User: The target is Repressor, possibly just one domain of it: MEPNILKAKIIQNGFNTRNFVKLLSESGASMNTATFYRKLNGTSEFTQTEISVIAKVLDLNPTDIMDIFFTANVS
The starting nanobody, numbered sequentially, is: EVQLVESGGGLVQAGGSLRLSCVASGILVSSVPMAWYRQPPGNERDWVATIALRNTIYADSVKGRFTVSRDNAKNTLYLQMNSLEPEDTATYYCWDMNNDIWGQGTLVTVSS

Computed backbone of the complex, before any changes:
Amino acid sequence: MEPNILKAKIIQNGFNTRNFVKLLSESGASMNTATFYRKLNGTSEFTQTEISVIAKVLDLNPTDIMDIFFTANVS
Amino acid sequence: EVQLVESGGGLVQAGGSLRLSCVASGILVSSVPMAWYRQPPGNERDWVATIALRNTIYADSVKGRFTVSRDNAKNTLYLQMNSLEPEDTATYYCWDMNNDIWGQGTLVTVSS
């Protein structure tokens, strides 16, 4: 996945990480900030449910979803 | 200093409509993500909706019935509530998510 594109979408919506993760949890993708950073860093993967909720919260189109979550990331 | 003041609450019959206002000072409502929460009697605060800079997201229980908007000229956040149900009875709060500032709340009572 591409963490920098995801971070840019979060900032464009005016969120910091803390309030974004709170909104994900309220929207059906329960996690804490530590879990979010582990997934962002590639230590673990976002689940299908988590990707769906992130897409809903950030109003991602199919191209955004592909670019963020289904693009190879070597860093 | 940031302050938020909610108003517009009251008693309304089921199926009715009500518009809540949240007047802000110390921030521009257009430049920060804002949220509405509600606290039903004897319960914890529940998320209602969030209006971000580019998107608005609603809890499933209110989607299609409630609409959040901004009036930048009045520096005010609105919650338009339609098709109200007794389950919508609560104290409604606006929240400045980045500064972690809450309003005092406004009570909405929906009677059957």
């Amino acid at each position: 996945m591409e963490p920098n594109i995801l971070k840019a979408k979060i900032i464009q919506n005016g969120f910091n990480t803390r309030n974004f993760v709170k909104l994900l949890s309220e929207s059906g993708a329960s996690m804490n900030t530590a879990t979010f950073y582990r997934k962002l860093n590639g230590t673990s993967e976002f689940t299908q449910t988590e990707i769906s909720v992130i897409a809903k919260v950030l109003d991602l189109n199919p191209t955004d979803i592909m670019d963020i979550f289904f693009t190879a990331n070597v860093s | 200093e940031v302050q938020l003041v909610e108003s517009g609450g009251g008693l309304v019959q089921a199926g009715g409509s009500l518009r809540l206002s949240c007047v802000a000072s110390g921030i521009l409502v257009s430049s920060v993500p804002m949220a509405w929460y509600r606290q039903p009697p004897g319960n914890e605060r529940d998320w209602v909706a969030t209006i971000a800079l580019r998107n608005t997201i609603y809890a499933d229980s209110v989607k299609g019935r409630f609409t959040v908007s901004r009036d930048n000229a009045k520096n005010t956040l609105y919650l338009q509530m339609n098709s109200l149900e007794p389950e919508d009875t609560a104290t409604y709060y606006c929240w400045d998510m980045n500064n972690d500032i809450w309003g005092q709340g406004t009570l909405v009572t929906v009677s059957s």

Model: All structures and binding outcomes here are computed predictions, not measurements.

User: Does p.Ile57Val/p.Met97Ser give the target a stronger partner than the starting baseline?

Model: No, a weaker one is predicted. Binder Ile57 in CDR2 rests against target Val57, and Met97 in CDR3 against target Phe15 and Asn19. Both side chains shrink, perhaps losing packing, but the variant has no reliable pose to confirm this.

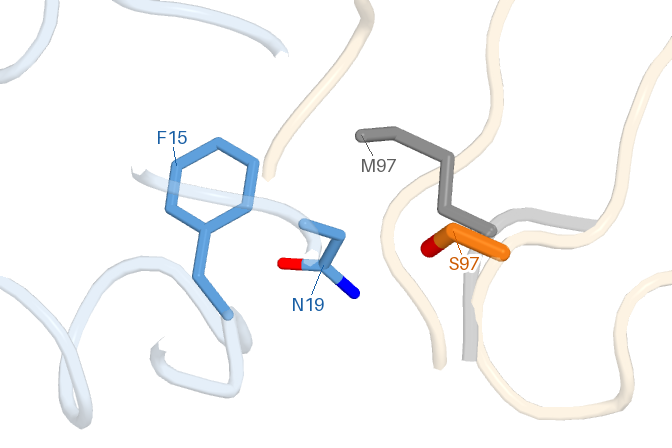
p.Met97Ser overlaid on the baseline's pose near Phe15 and Asn19, with the old side chain gray, the new one orange and target residues blue. Only one of the repeated predictions is pictured each time, with dashes for its possible hydrogen bonds; a bond that most other predictions lack is treated as absent in the text.

User: I'm worried p.Leu53Val/p.Arg54Ile/p.Ile57Tyr might wreck binding. Should I be?

Model: Yes, binding is predicted to worsen sharply. In the baseline's CDR2, Leu53 forms a backbone hydrogen bond with target Asn13 and lies against Gly14, while Arg54 touches target Gln12. Tyrosine may crowd target Val57, but no dependable pose emerges, so the cause is unclear.

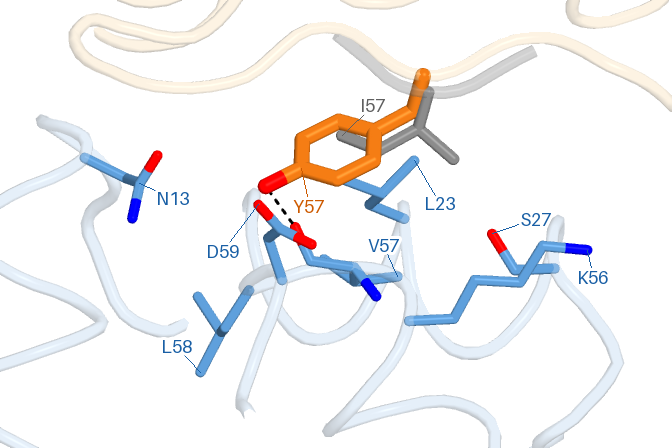
p.Ile57Tyr near target Leu23, Lys56 and Val57.

User: Would p.Pro33Val/p.Arg54Leu/p.Trp95Tyr disrupt binding?

Model: No, predicted binding improves, making this the baseline. Val33 in CDR1 keeps proline's contacts with target Gly14 and Phe15, and Leu54 still meets Gln12. Tyr95 in CDR3 only grazes target Arg18 and Lys22, whereas tryptophan leaned on Lys22. Binder Thr50 and Met97 also lose Phe15, so the contacts don't explain the gain.

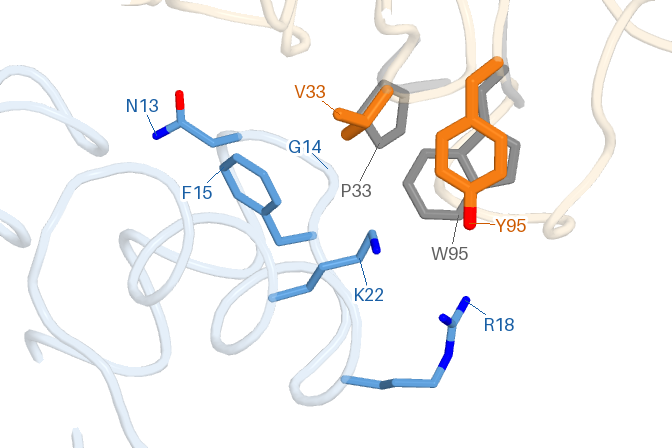
p.Pro33Val/p.Trp95Tyr with target Gly14, Phe15, Arg18 and Lys22.

User: Does p.Val33His/p.Ile57Tyr/p.Asn98Asp make a stronger partner?

Model: No, a far weaker one in the model, with no trustworthy pose. Rings replace compact hydrophobic side chains at 33 and 57. Asn98 in CDR3 hydrogen-bonds to target Asn19 and the Gly14 backbone, and aspartate lacks its donor group. Any of these could matter.

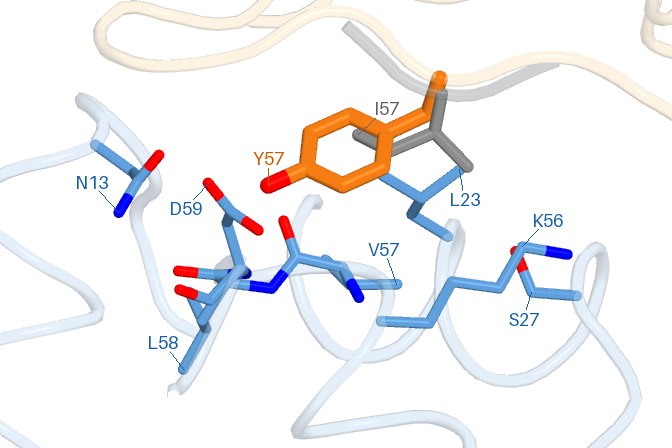
p.Ile57Tyr overlaid on the baseline's pose near target Lys56 and Val57.

User: Should I worry about p.Leu54Ile/p.Tyr58Trp?

Model: Yes, binding is predicted to worsen. Isoleucine, which branches closer to the backbone, contacts target Asn13 in place of Gln12. Neither aromatic residue at CDR2 position 58 touches the target steadily, though an indirect effect remains possible.

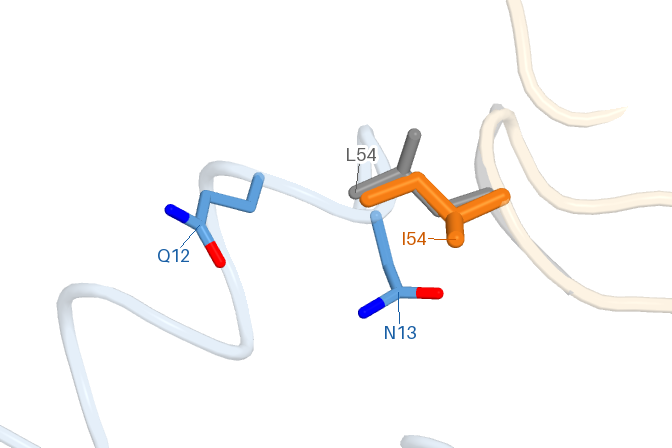
p.Leu54Ile beside target Gln12 and Asn13.

User: Would p.Ala52His/p.Tyr58Phe/p.Asn98Leu disrupt binding?

Model: Yes, severe disruption is predicted, and the pose is uncertain. Ala52 in CDR2 nestles against target Asn13 and Phe15, where histidine may not fit. Leucine at 98 cannot form side-chain hydrogen bonds, while Tyr58 has no steady contact to lose.

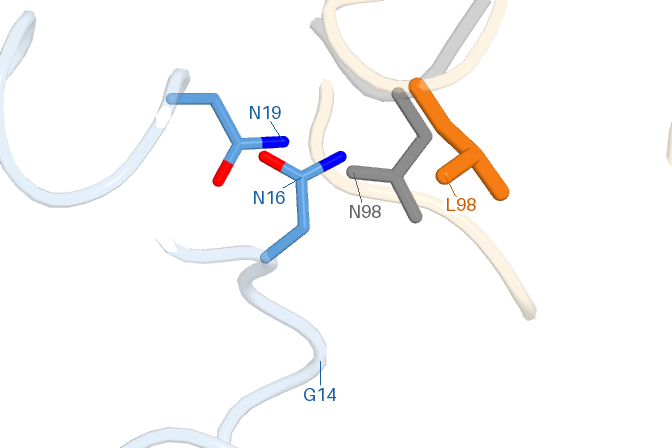
p.Asn98Leu overlaid on the baseline's pose near target Gly14 and Asn19.

User: Can you check whether p.Val33Asp/p.Leu53His beats the baseline?

Model: It is predicted to be much weaker and finds no convincing pose. Val33 and Leu53 cover the target's Asn13 to Phe15 stretch. Polar replacements, especially a charge beside Phe15, are probably costly to bury there.

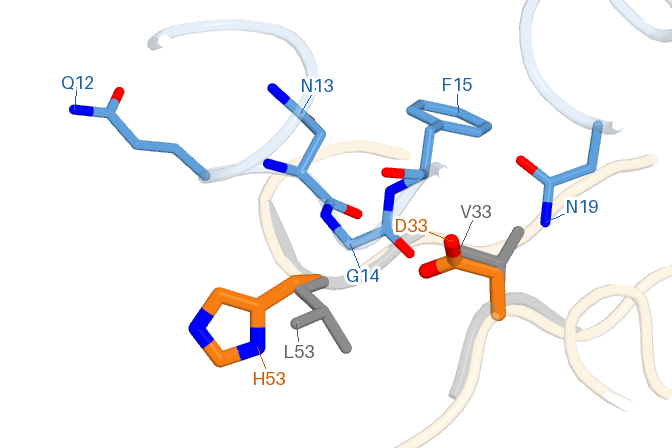
p.Val33Asp/p.Leu53His overlaid on the baseline's pose near target Asn13, Gly14 and Phe15.

User: Might p.Leu54Val/p.Asn98His wreck binding?

Model: Binding is expected to weaken. Val54 trades target Gln12 for Asn13. His98 merely brushes target Asn16 and Asn19, without asparagine's hydrogen bonds, suggesting that being polar is not enough here.

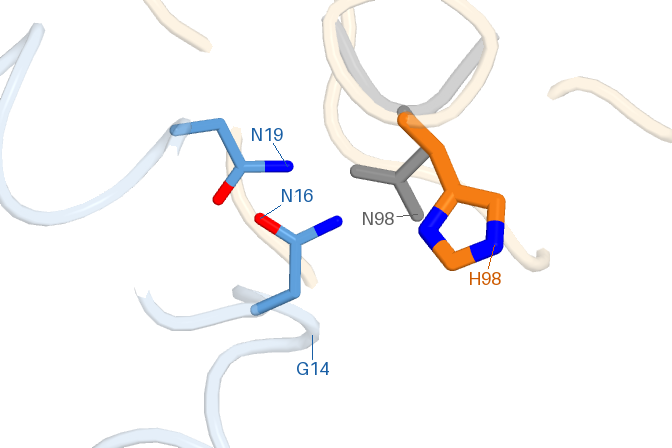
p.Asn98His with target Gly14, Asn16 and Asn19.

User: Would p.Leu28Ile/p.Asp100Glu disrupt binding?

Model: No, it enhances predicted binding and becomes the baseline. Asp100 in CDR3 hardly reaches target Arg18, but the longer glutamate forms a salt bridge with it. That plausibly drives the gain, though binder Asn98 loses its bond to Asn19. CDR1 position 28 makes no steady contact either way.

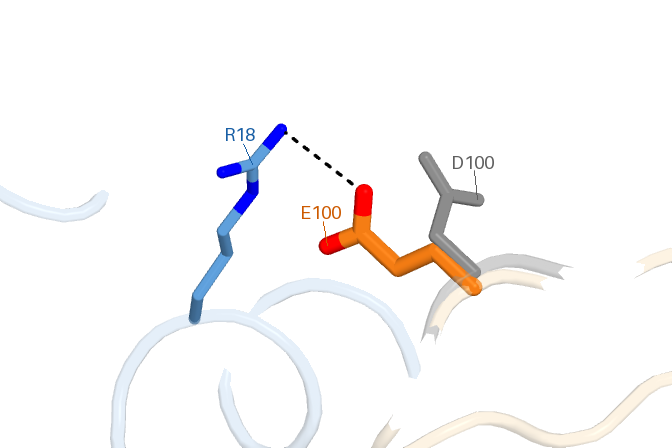
p.Asp100Glu beside target Arg18.

User: Does p.Tyr95Arg/p.Met97Ser give a stronger partner?

Model: Yes, a stronger one is predicted, and both mutations join the baseline. Arg95 gives up tyrosine's faint touch on target Lys22. Ser97 loses methionine's packing against target Asn19 but keeps the backbone hydrogen bond to it. The contacts don't account for the improvement, but the serine from the first trial is evidently tolerated in this setting.

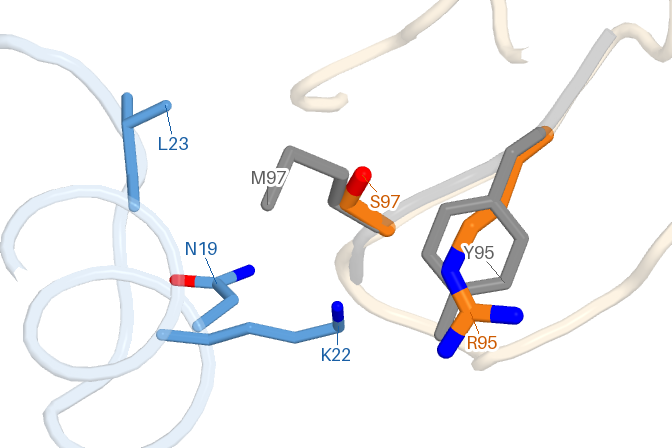
p.Tyr95Arg/p.Met97Ser with target Asn19, Lys22 and Leu23.

User: Should p.Leu53Gln/p.Ser97Arg worry me?

Model: Yes, predicted binding falls steeply, leaving no reliable pose. Glutamine makes the contact with target Asn13 and Gly14 more polar. Arginine at 97 brings bulk to target Asn19 and positive charge near Lys22. Either could be responsible.

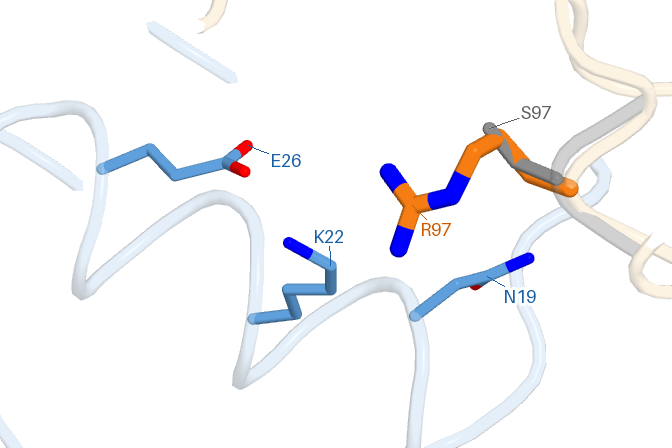
p.Ser97Arg overlaid on the baseline's pose near target Asn19, Lys22 and Glu26.

User: Would p.Ala52Ser/p.Leu54Ile disrupt binding?

Model: No, predicted binding looks undisturbed, and the baseline stays. Ser52 keeps alanine's contacts and adds a hydrogen bond to target Asn13, while Ile54 again shifts from Gln12 to Asn13. A gain and a loss may be cancelling.

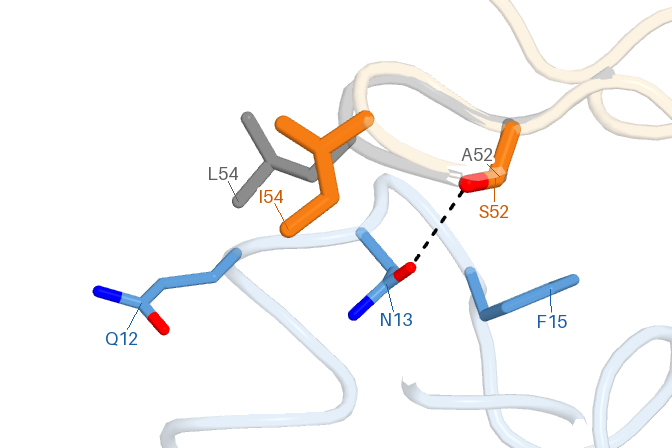
p.Ala52Ser/p.Leu54Ile with target Gln12, Asn13 and Phe15.

User: Is p.Leu54Val/p.Glu100Ser a stronger partner?

Model: No, it is modelled as weaker. Val54 leaves target Gln12 and only skims Asn13. Ser100 reduces the salt bridge with target Arg18 to a hydrogen bond, and binder Arg95 now sits close to target Lys22, a like charge. Both packing and charge pairing seem to suffer.

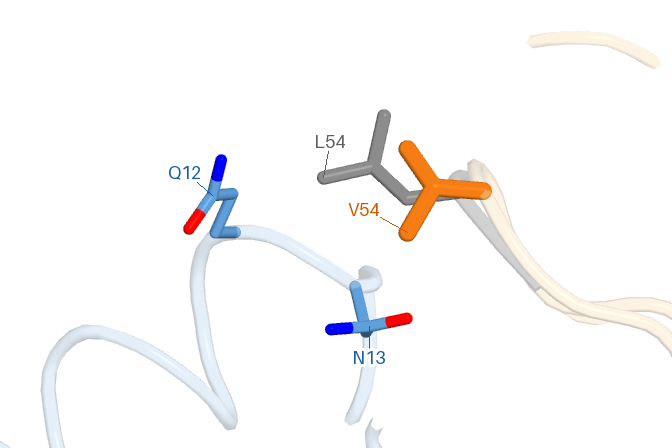
p.Leu54Val beside target Gln12 and Asn13.

User: I'm worried about p.Ala52Val/p.Asn55Ser. Should I be?

Model: Yes, a large loss is predicted, with no dependable pose. Asn55 in CDR2 hydrogen-bonds to the backbone of target Lys56 and Val57 and rests on Asp59. Serine may be too short for that, and valine too wide for alanine's spot by target Phe15.

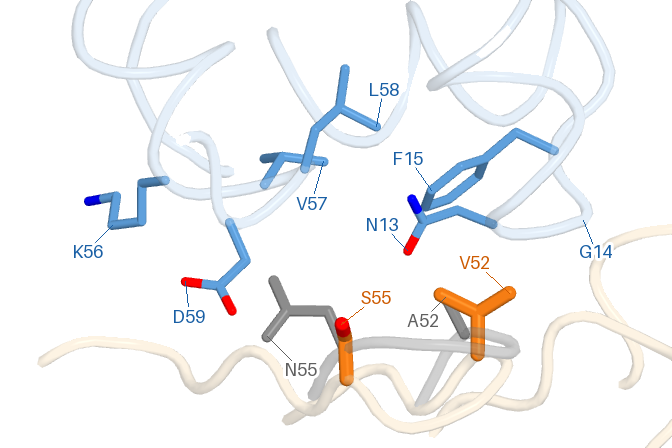
p.Ala52Val/p.Asn55Ser overlaid on the baseline's pose near target Phe15, Lys56 and Val57.

User: Would p.Ala52Gly/p.Leu54Val disrupt binding?

Model: Yes, heavily, according to the prediction, and the pose is unresolved. Glycine removes the methyl group facing target Asn13 and Phe15 and may loosen the loop. Earlier Val54 variants lose Gln12 yet fall less far, hinting that glycine adds to the damage.

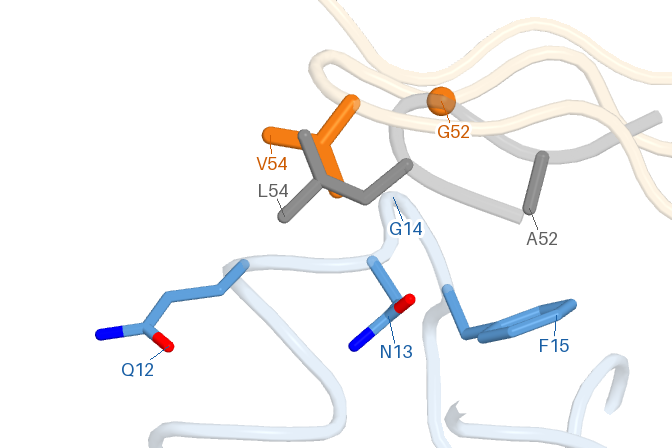
p.Ala52Gly/p.Leu54Val with target Gln12, Asn13 and Phe15.

User: Does p.Leu54Gly/p.Ile57Leu improve on the baseline?

Model: No, weaker binding is predicted. Gly54 loses target Gln12 and scarcely meets Asn13. Leu57 still contacts target Val57 and adds Lys56, so the missing side chain at 54 is the likelier cause.

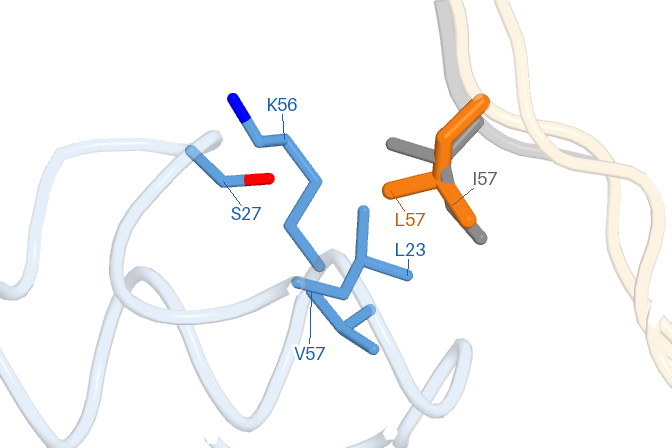
p.Ile57Leu near target Lys56 and Val57.

User: Could p.Ser97Asn/p.Glu100Gly wreck binding?

Model: Yes, it is predicted to worsen greatly. Asn97 loses the backbone hydrogen bond to target Asn19, Gly100 abandons target Arg18, and binder Asn98 lets go of the Gly14 backbone. Losing these polar anchors across CDR3 probably explains the drop.

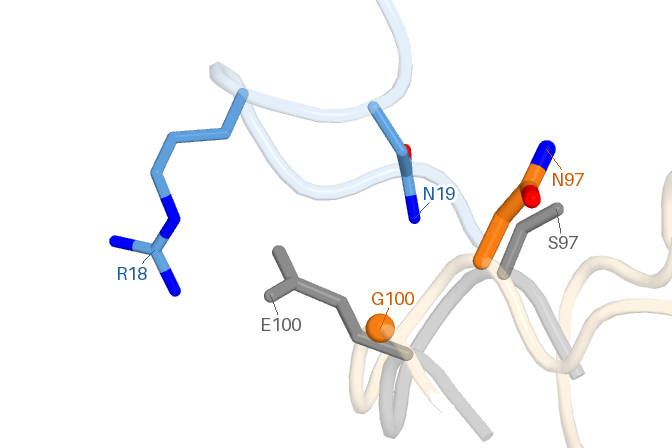
p.Ser97Asn/p.Glu100Gly with target Arg18 and Asn19.

User: Would p.Leu54Phe/p.Asn55Val disrupt binding?

Model: Yes, predicted binding is badly disrupted, with no credible pose. Valine's side chain cannot hydrogen-bond to the backbone of target Lys56 and Val57, and phenylalanine may be too bulky beside Gln12.

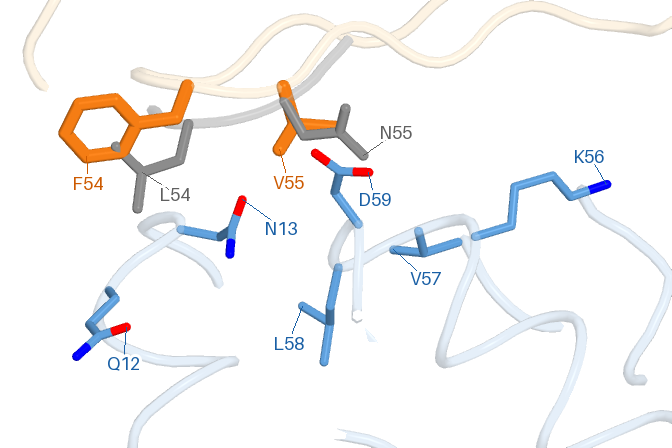
p.Leu54Phe/p.Asn55Val overlaid on the baseline's pose near target Gln12, Lys56 and Val57.

User: Which design is best overall?

Model: The baseline carrying p.Leu28Ile/p.Pro33Val/p.Arg54Leu/p.Trp95Arg/p.Met97Ser/p.Asp100Glu is predicted to bind far better than the start, with a confidently modelled interface.
Its sequence is: EVQLVESGGGLVQAGGSLRLSCVASGIIVSSVVMAWYRQPPGNERDWVATIALLNTIYADSVKGRFTVSRDNAKNTLYLQMNSLEPEDTATYYCRDSNNEIWGQGTLVTVSS

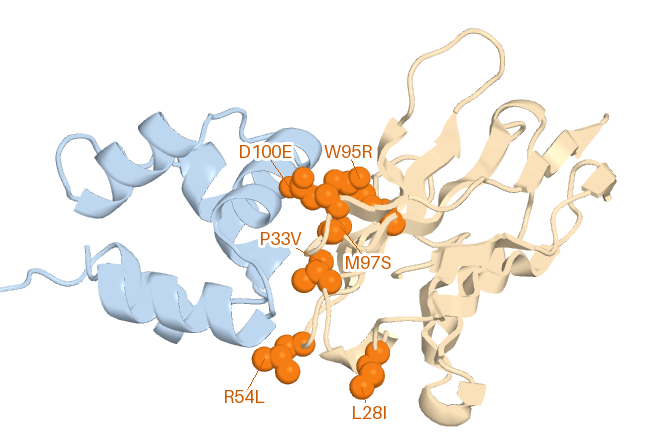
The whole final complex, with the target pale blue, the binder pale orange and side chains that differ from the start as orange spheres.

User: What does this target want from a binder?

Model: The predictions favor close, mostly hydrophobic cover over target Gln12 to Phe15: binder Val33, a small alanine or serine at 52, and leucines at 53 and 54. Binder Ile57 sits on target Val57. In the framework, never varied here, Tyr37 hydrogen-bonds to target Glu26, Trp47 lies against Leu23 and Glu26, and Thr50 meets Leu23.

They also favor well-placed polar anchors: binder Asn55 and Asn98 bonding to the target's backbone, the backbone of Ser97 bonding to target Asn19, and Glu100, long and acidic enough to pair with target Arg18.

Designs fare worse with polar residues at 33 or 53, glycine or bulk at 52, short side chains at 54, tyrosine at 57, or replacements for Asn55, Asn98 or Glu100. Because every trial combines mutations, these preferences for individual positions remain inferences.